# Mutating a nanobody against a DUF4189 domain-containing protein

The target is a DUF4189 domain-containing protein from Thiotrichales.

Target sequence, possibly a single domain of the protein: MQTITRITLLLASTISLTTTFISTAYAGDLYGAIAYSQAERVYGYSYNYNSRGEAETVALQNCLSRLSNDGSECSVELWFKNSYGALAQGDDGFGTGYGQYKQEAQLQALEKCQQYTTNCDIIETIGTD

Starting nanobody, numbered sequentially and not by an antibody scheme: EVQLVESGGGLVQAGGSLRLFCAASGFTVSDYTIAWLRQAPGKRREWVALIFDSGSTAYADSVKDRFTISRDNAKNTVSLQMNSLKPEDTAIYFCARYEGVRISLWGQGTQVTVSS

Predicted structure:
Amino acid sequence: MQTITRITLLLASTISLTTTFISTAYAGDLYGAIAYSQAERVYGYSYNYNSRGEAETVALQNCLSRLSNDGSECSVELWFKNSYGALAQGDDGFGTGYGQYKQEAQLQALEKCQQYTTNCDIIETIGTD
Amino acid sequence: EVQLVESGGGLVQAGGSLRLFCAASGFTVSDYTIAWLRQAPGKRREWVALIFDSGSTAYADSVKDRFTISRDNAKNTVSLQMNSLKPEDTAIYFCARYEGVRISLWGQGTQVTVSS
């Protein structure tokens, strides 16, 4: 009398429902962005664009157009929707912030700037309509 | 075989108008952001106008209200209408294709010269 125990592996088919939260832009949503070059301490911005990608593209191009040196780079540092964005600059760094109100965006930008440098001042504030 | 070819450049008097064309081969222009950029002698290349895959447009401040970018999907072309031309608009004009926020393909350029 011999027993071979067959372990039946129940294949639990895990249906991985990857809920991709696609942020759908609604008609009337307006986007802005800020791009910055720390090496040259210049920036570009955009506002009232119909998508995040469009806003980021324009902000980046405006920053690049302000560069003096061919080897310098710009990076998109902030995007925002139906709100305000702000840029603070200090001695050796910067910060960005966003919020439903100007003061909220500006305080956030200053707080982030002050984490990394001193003498931070707001140098740009942009709102979408 | 993927390429952009600019045409329509030339010599024009200040205050005049010119229309540039960008013909695409090997891809569909309406699937991409397409731009016009320019380079004046001794200067860096700068953006002029963008048309997004959505059909939305954007312009550099220096050309806003004077230049118009448009797309003809049937001909697979993008064009740039340039009005009220100034001597400072003198440059080689390039058509470019974006992938994301970066250019993935350049044309060879067409010269625009605006005489005073």
């Amino acid at each position: 009398m011999q027993t071979i125990t067959r372990i039946t592996l129940l294949l639990a088919s895990t249906i991985s429902l990857t809920t991709t939260f696609i942020s759908t832009a609604y008609a009337g949503d307006l986007y802005g962005a800020i791009a910055y070059s720390q090496a040259e301490r210049v920036y570009g911005y955009s506002y009232n664009y119909n998508s995040r990608g469009e806003a980021e593209t324009v902000a980046l191009q405006n920053c690049l157009s302000r560069l003096s040196n061919d080897g310098s780079e710009c990076s998109v540092e902030l995007w925002f929707k139906n709100s305000y964005g702000a840029l603070a600059q200090g001695d050796d760094g910067f910060g960005t912030g966003y919020g439903q109100y100007k003061q909220e965006a500006q305080l956030q930008a200053l707080e982030k700037c002050q984490q990394y440098t001193t003498n931070c001042d707001i140098i740009e504030t942009i709102g979408t309509d | 075989e993927v390429q952009l070819v600019e045409s329509g450049g030339g010599l024009v008097q200040a205050g005049g108008s010119l229309r540039l064309f960008c013909a695409a081969s090997g891809f569909t222009v309406s699937d991409y952001t397409i731009a016009w950029l320019r380079q004046a002698p001794g200067k860096r290349r700068e953006w002029v106008a963008l048309i997004f895959d959505s059909g939305s447009t954007a312009y550099a401040d220096s050309v806003k209200d004077r230049f118009t970018i448009s797309r003809d999907n049937a001909k697979n072309t993008v064009s740039l209408q340039m009005n009220s031309l100034k001597p400072e608009d003198t440059a080689i004009y390039f058509c470019a294709r974006y992938e994301g926020v970066r250019i993935s393909l350049w044309g060879q350029g067409t010269q625009v010269t605006v005489s005073s």

All structures and mutation effects described here come from computation, not from laboratory measurement.

1. Problem: The starting nanobody is the first parent. What does F52H, in its CDR2, do? Solution: It causes a large predicted loss, so the parent stays. Binder Phe52 rests against Glu54 and Thr57 on a target helix, whereas the histidine variant cannot be placed reliably on the target. A smaller, more polar ring may cover the nonpolar parts of those side chains less well.

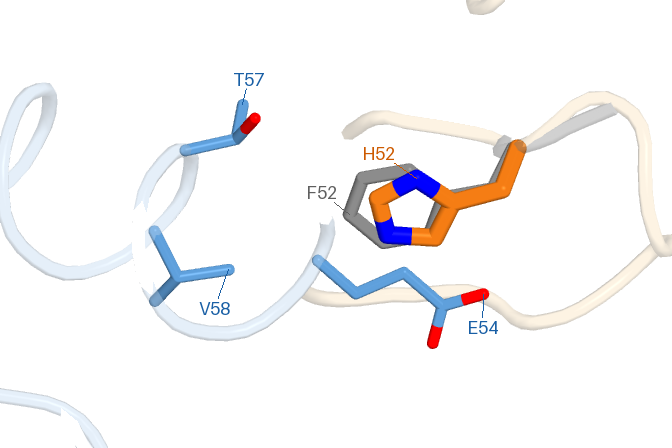
F52H is overlaid on the parent's pose, with the old side chain in gray, the new one in orange and target Glu54, Thr57 and Val58 in blue. Each close-up shows one of several predicted models, with close polar atoms joined by dashes; the text follows the consensus of the predictions, so the two can differ.

2. Problem: How does a variant with S54F in CDR2 and V101R in CDR3 fare? Solution: The predicted loss is large, and neither mutation is kept. In the parent, Ser54 hydrogen-bonds to target Glu54, and Val101 sits against target Glu56, Thr57 and Leu60. The variant has no dependable modelled position. Phenylalanine cannot make serine's side-chain hydrogen bond, and arginine is much longer than valine, so either could be responsible.

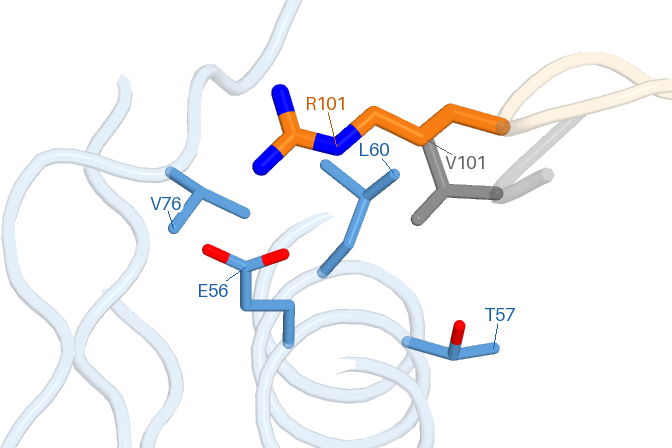
V101R is shown with target Glu56, Thr57, Leu60 and Val76.

3. Problem: L50I moves the branch point of a CDR2 side chain. What follows? Solution: A predicted gain makes this variant the new parent. Binder Leu50 lies against target Thr57, while Ile50 only grazes Thr57, Val58 and Gln61. These lighter contacts do not explain the gain, though isoleucine's shape may fit better among the neighboring binder residues.

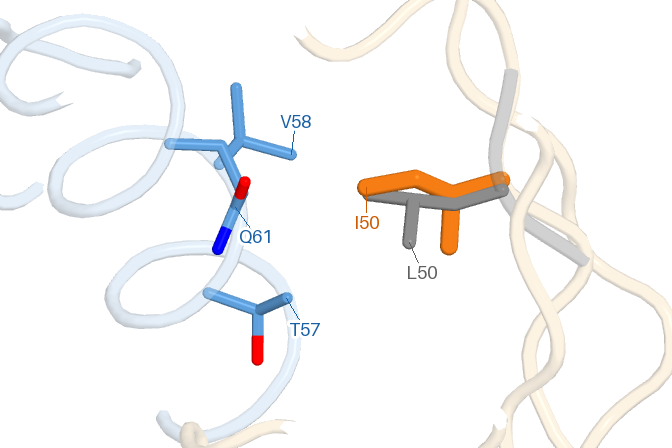
L50I is shown beside target Thr57, Val58 and Gln61.

4. Problem: What is the effect of D31S, which removes a negative charge from CDR1? Solution: The prediction is essentially unchanged, and the parent keeps Asp31. Neither aspartate nor serine makes a lasting contact with the target here, which probably explains why the exchange matters so little.

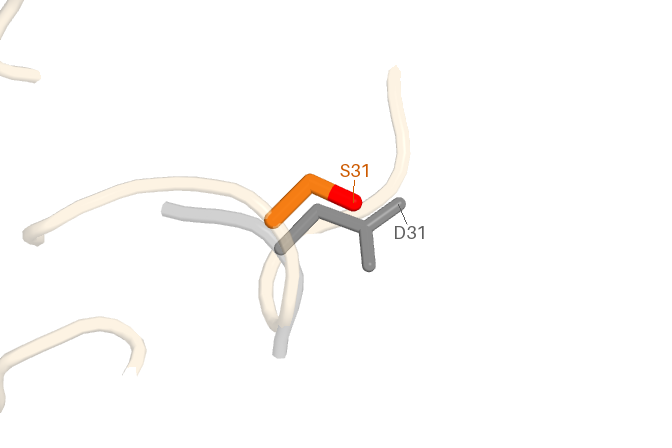
D31S is shown with no target residue near enough to draw.

5. Problem: V101E puts an acidic side chain in CDR3. How does it compare with the parent? Solution: It is a predicted loss and is set aside. Binder Val101 touches target Glu56, Thr57 and Leu60. Glu101 still meets Leu60 but brings its negative charge close to Glu56, so repulsion is a likely cause. Elsewhere, the binder's framework residue Arg44 loses contact with target Ser68.

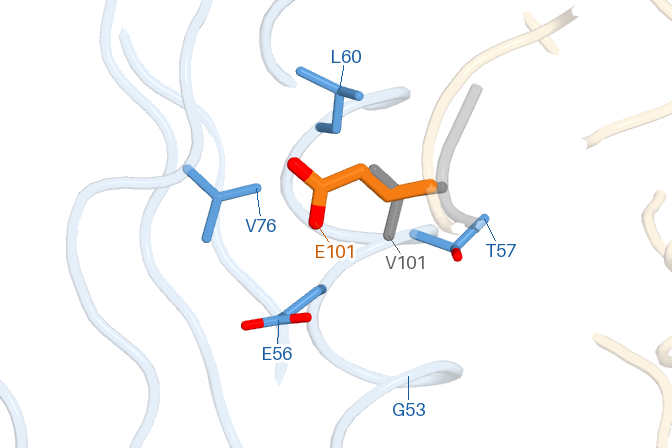
V101E is shown among target residues including Glu56, Thr57 and Leu60.

6. Problem: What happens when F52Y in CDR2 is paired with Y98N in CDR3? Solution: The pair brings a large predicted loss and is dropped. The parent's Phe52 and Tyr98 both lean on target Thr57, and Tyr98 also contacts Gln61 and hydrogen-bonds to it. No trustworthy complex emerges for the variant. Losing the ring at 98 or adding a hydroxyl at 52 could disturb this packing, but the two effects cannot be separated.

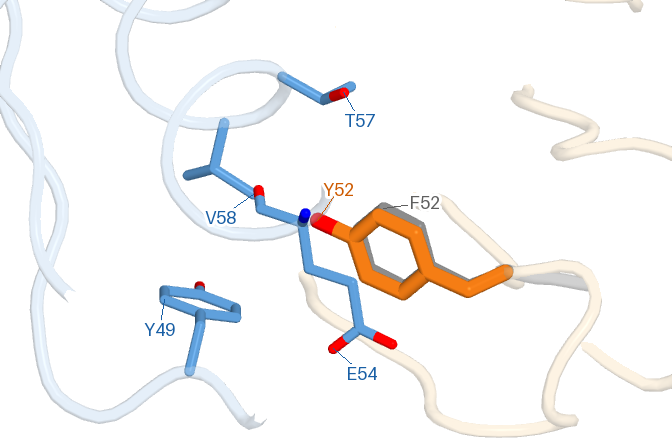
F52Y is overlaid on the parent's pose near target Tyr49, Glu54, Thr57 and Val58.

7. Problem: E99Q and S104A remove a charge and a hydroxyl from CDR3. What is the result? Solution: Together they give a predicted gain, and both join L50I in the parent. Neither position touches the target consistently before or after, so contacts offer no explanation. An effect on loop shape, or less negative charge facing an acidic site, is possible, but neither mutation can be credited alone.

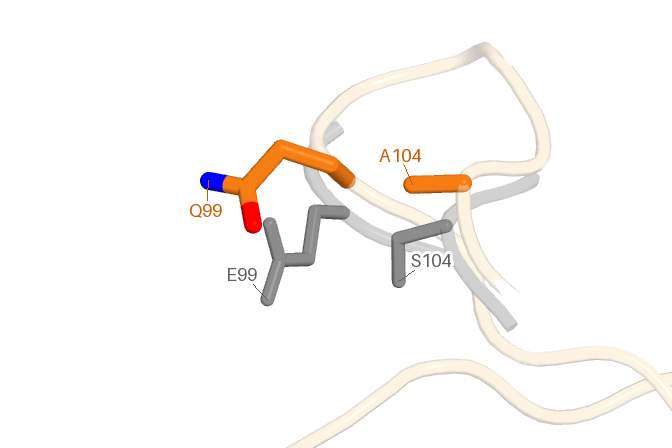
E99Q and S104A are shown with no target residue close enough to include.

8. Problem: How do the adjacent CDR3 mutations G100T and V101W affect the design? Solution: A large predicted loss leaves the parent in place. Binder Gly100 just brushes target Thr57, and Val101 fits against Glu56, Thr57 and Leu60. With both enlarged, the nanobody's placement becomes uncertain. Threonine may restrict a backbone shape that glycine allows, or tryptophan may be too bulky for this part of the helix.

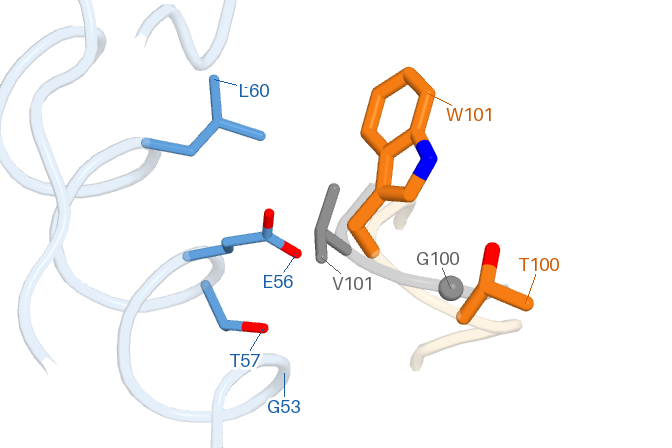
G100T and V101W are shown with target Gly53, Glu56, Thr57 and Leu60.

9. Problem: S56L exchanges a polar CDR2 residue for a hydrophobic one. What does that do? Solution: It produces a large predicted loss, and serine stays. Binder Ser56 hydrogen-bonds to target Asn50 in the starting design, though in the current parent it only skims Asn50 and Glu54. The leucine variant yields no reliable arrangement to inspect. A bigger, oily side chain plausibly suits these polar neighbors poorly, so a light contact need not mean room to grow.

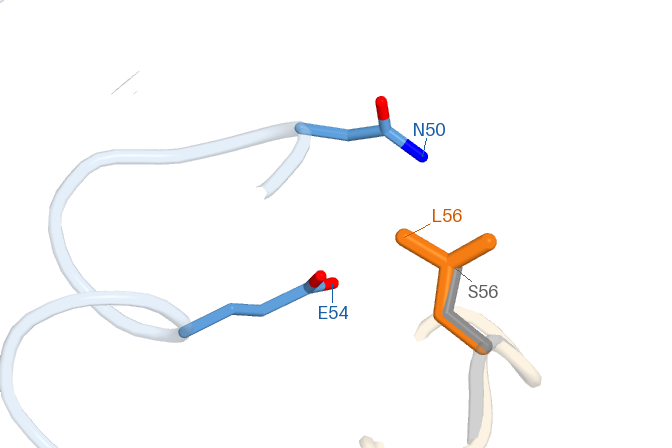
S56L is overlaid on the parent's pose beside target Asn50 and Glu54.

10. Problem: What comes of combining I50T and F52R in CDR2? Solution: The variant is discarded after a large predicted loss. The parent's Ile50 lightly touches target Thr57 and Gln61, while Phe52 covers Glu54 and Thr57. Arginine could in principle pair with Glu54, but no convincing complex is modelled. Making both binder positions polar may spoil a nonpolar patch facing the helix, although each mutation's share is unknown.

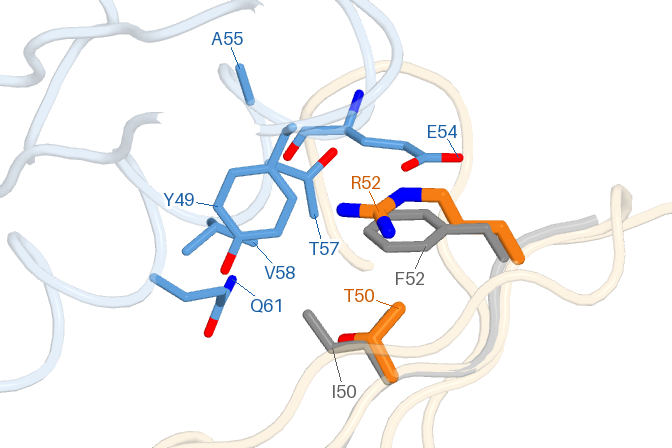
I50T and F52R are overlaid on the parent's pose near target residues including Glu54, Thr57, Val58 and Gln61.

11. Problem: F52L replaces the CDR2 ring with a branched hydrophobic side chain. How does it fare? Solution: The outcome is a large predicted loss, so Phe52 remains. Where phenylalanine lies across target Glu54 and Thr57, leucine leaves the binding geometry unresolved. Taken with F52H, this suggests that neither hydrophobicity nor a ring is enough alone, and that the position favors a broad, flat, nonpolar surface.

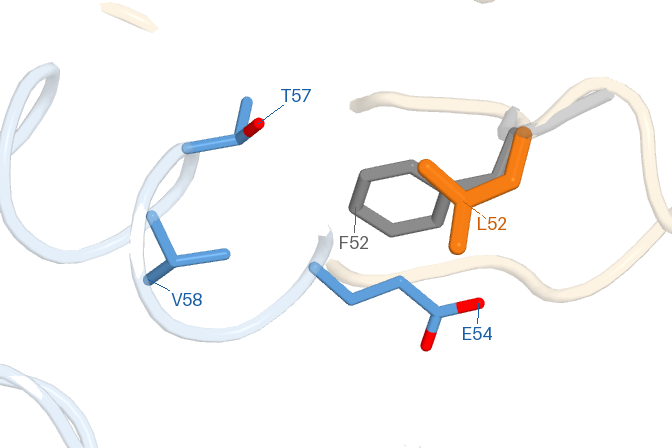
F52L is overlaid on the parent's pose with target Glu54, Thr57 and Val58.

12. Problem: What do F52G in CDR2 and R102A in CDR3 do together? Solution: They lead to a large predicted loss and are not carried forward. Binder Arg102 lies along target Leu60, forms a salt bridge with Glu73 and hydrogen-bonds to the backbone of Cys74. Alanine lacks the reach and charge for this, glycine removes the ring that meets target Glu54 and Thr57, and the variant finds no clear position. Since mutating Phe52 alone is already costly, the separate value of Arg102 remains unknown.

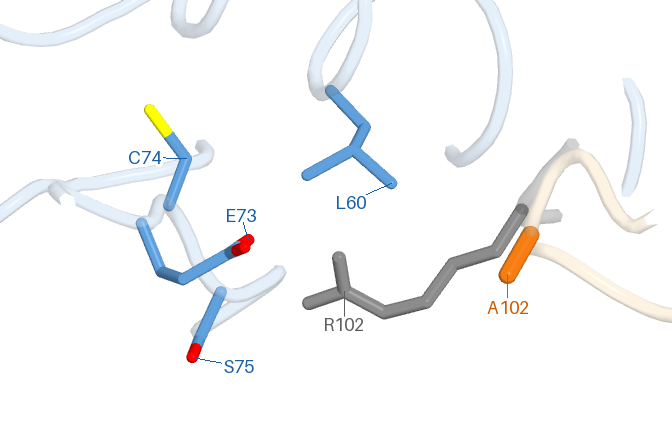
R102A is overlaid on the parent's pose with target Leu60, Glu73, Cys74 and Ser75.

13. Problem: A58R introduces a positive charge in CDR2. Which way does the prediction go? Solution: It shows a large loss, and the parent is retained. The methyl group of binder Ala58 sits against Tyr49, on a target strand. With arginine, the complex cannot be modelled with confidence. The long, charged side chain may not fit where the two proteins approach so closely.

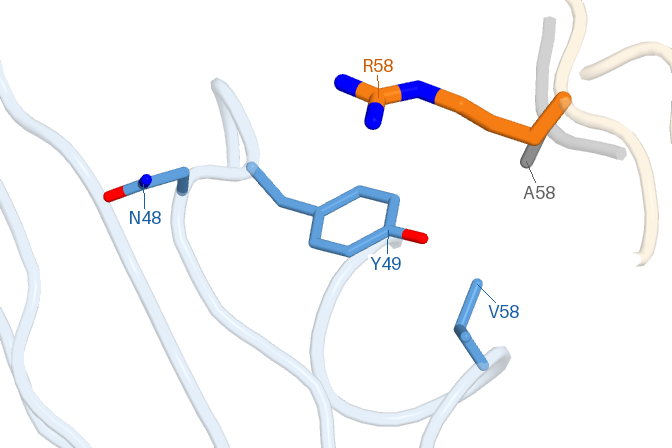
A58R is shown with target Asn48, Tyr49 and Val58.

14. Problem: What about A58L, an uncharged replacement at the same position? Solution: Leucine is also rejected, with a large predicted loss. It could in principle replace alanine's nonpolar contact with target Tyr49, yet the variant has no well-defined placement. Because a charged and a hydrophobic replacement fare alike, size is the likelier limit.

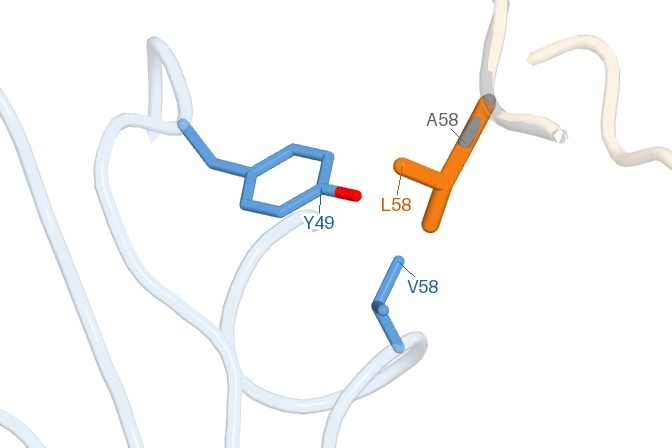
A58L is overlaid on the parent's pose next to target Tyr49 and Val58.

15. Problem: How does the design respond to F52K in CDR2 with Y98T in CDR3? Solution: It suffers a large predicted loss, and the parent stands. The mutations remove the binder rings that cover target Glu54, Thr57 and Gln61, and no credible set of contacts replaces them. Any attraction between lysine and Glu54 appears insufficient to compensate, though the loss cannot be assigned to one mutation.

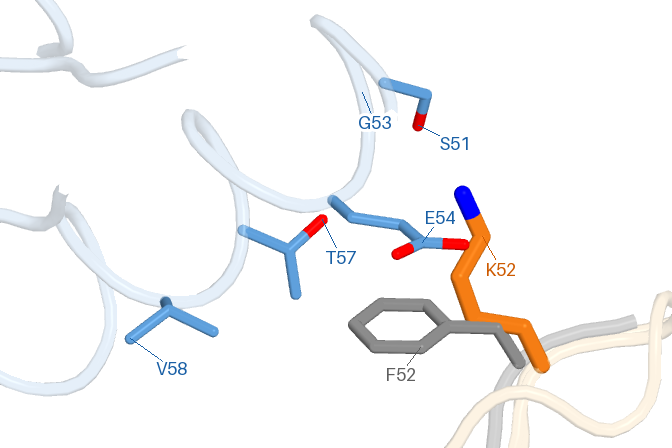
F52K is overlaid on the parent's pose among target residues including Glu54, Thr57 and Val58.

16. Problem: What is the outcome of F52V with Y98D at those same positions? Solution: This too is a large predicted loss, and neither is adopted. The parent's ring contacts around target Thr57 give way to a complex too uncertain to interpret. Valine offers less surface than phenylalanine, and aspartate puts a charge where a ring met target Thr57 and Gln61. Either or both may contribute.

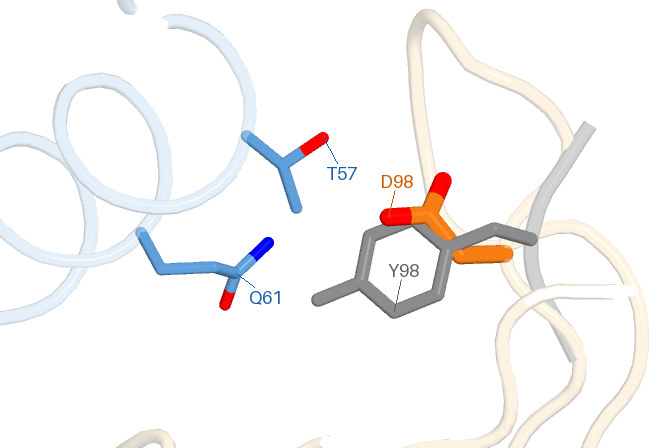
Y98D is overlaid on the parent's pose beside target Thr57 and Gln61.

17. Problem: Y98F removes a hydroxyl group from CDR3. What does it do? Solution: The variant earns a predicted gain and becomes the parent. Binder Phe98 rests on target Thr57 and Gln61 as tyrosine does, but without the hydrogen bond to Gln61. The ring therefore seems to be the useful part. A hydroxyl must shed water to enter an interface, and its hydrogen bond here may not repay that cost.

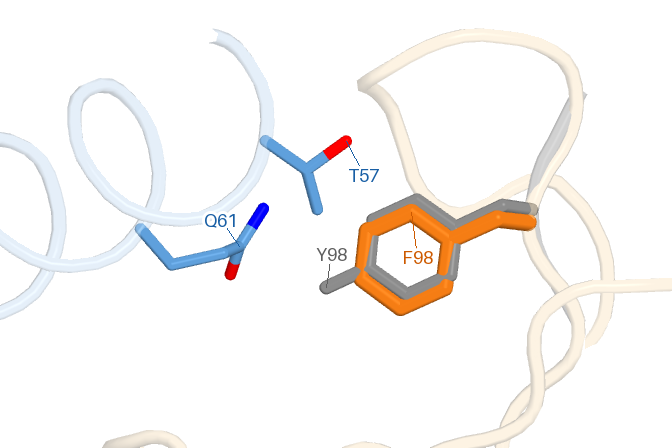
Y98F is shown with target Thr57 and Gln61.

The best design overall carries L50I, Y98F, E99Q and S104A. It shows a large predicted gain over the starting nanobody, and its interface is modelled with moderate confidence.

Final sequence: EVQLVESGGGLVQAGGSLRLFCAASGFTVSDYTIAWLRQAPGKRREWVAIIFDSGSTAYADSVKDRFTISRDNAKNTVSLQMNSLKPEDTAIYFCARFQGVRIALWGQGTQVTVSS

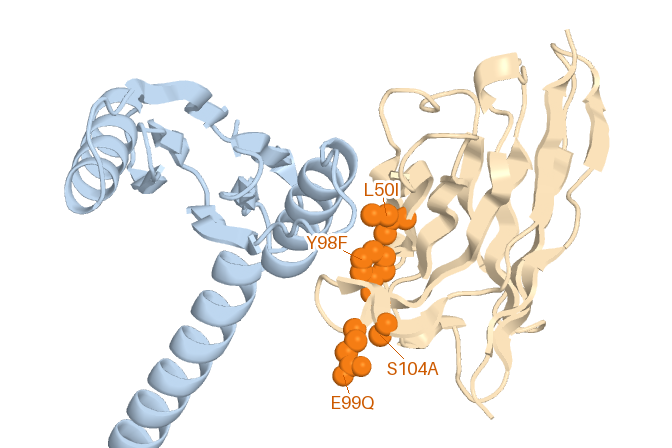
The whole final complex is shown with the target in pale blue, the binder in pale orange and the side chains changed by L50I, Y98F, E99Q and S104A as orange spheres.

Against this target, the predictions favor nonpolar side chains laid along the helix around Thr57. The binder's Phe52 covers target Glu54 and Thr57, and histidine or leucine cannot stand in for it. Binder position 98 prefers phenylalanine to tyrosine against Thr57 and Gln61. Position 101 suits a compact, uncharged valine beside target Glu56 and Leu60, and position 50 does better with isoleucine than with leucine.

Around that center, the predictions favor small residues in CDR2: Ala58 against target Tyr49, Ser56 near target Asn50, and Ser54 hydrogen-bonded to target Glu54. Binder Arg102 reaches target Glu73 and Cys74, although neither it nor Ser54 is tested alone. In the framework, Trp47 contacts target Val58, Gln61 and Asn62, while Arg44 contacts Leu67 and forms a salt bridge with Asp70; neither is mutated, so their value is inferred from the structure. Binder Gln99 and Ala104 are favored as a pair without any steady contact.

The predictions argue against replacing Phe52, putting bulky side chains at binder positions 56 or 58, and placing a negative charge at 101. Large residues at 101 and small polar ones at 98 also look unpromising, but that evidence comes only from variants with a second mutation.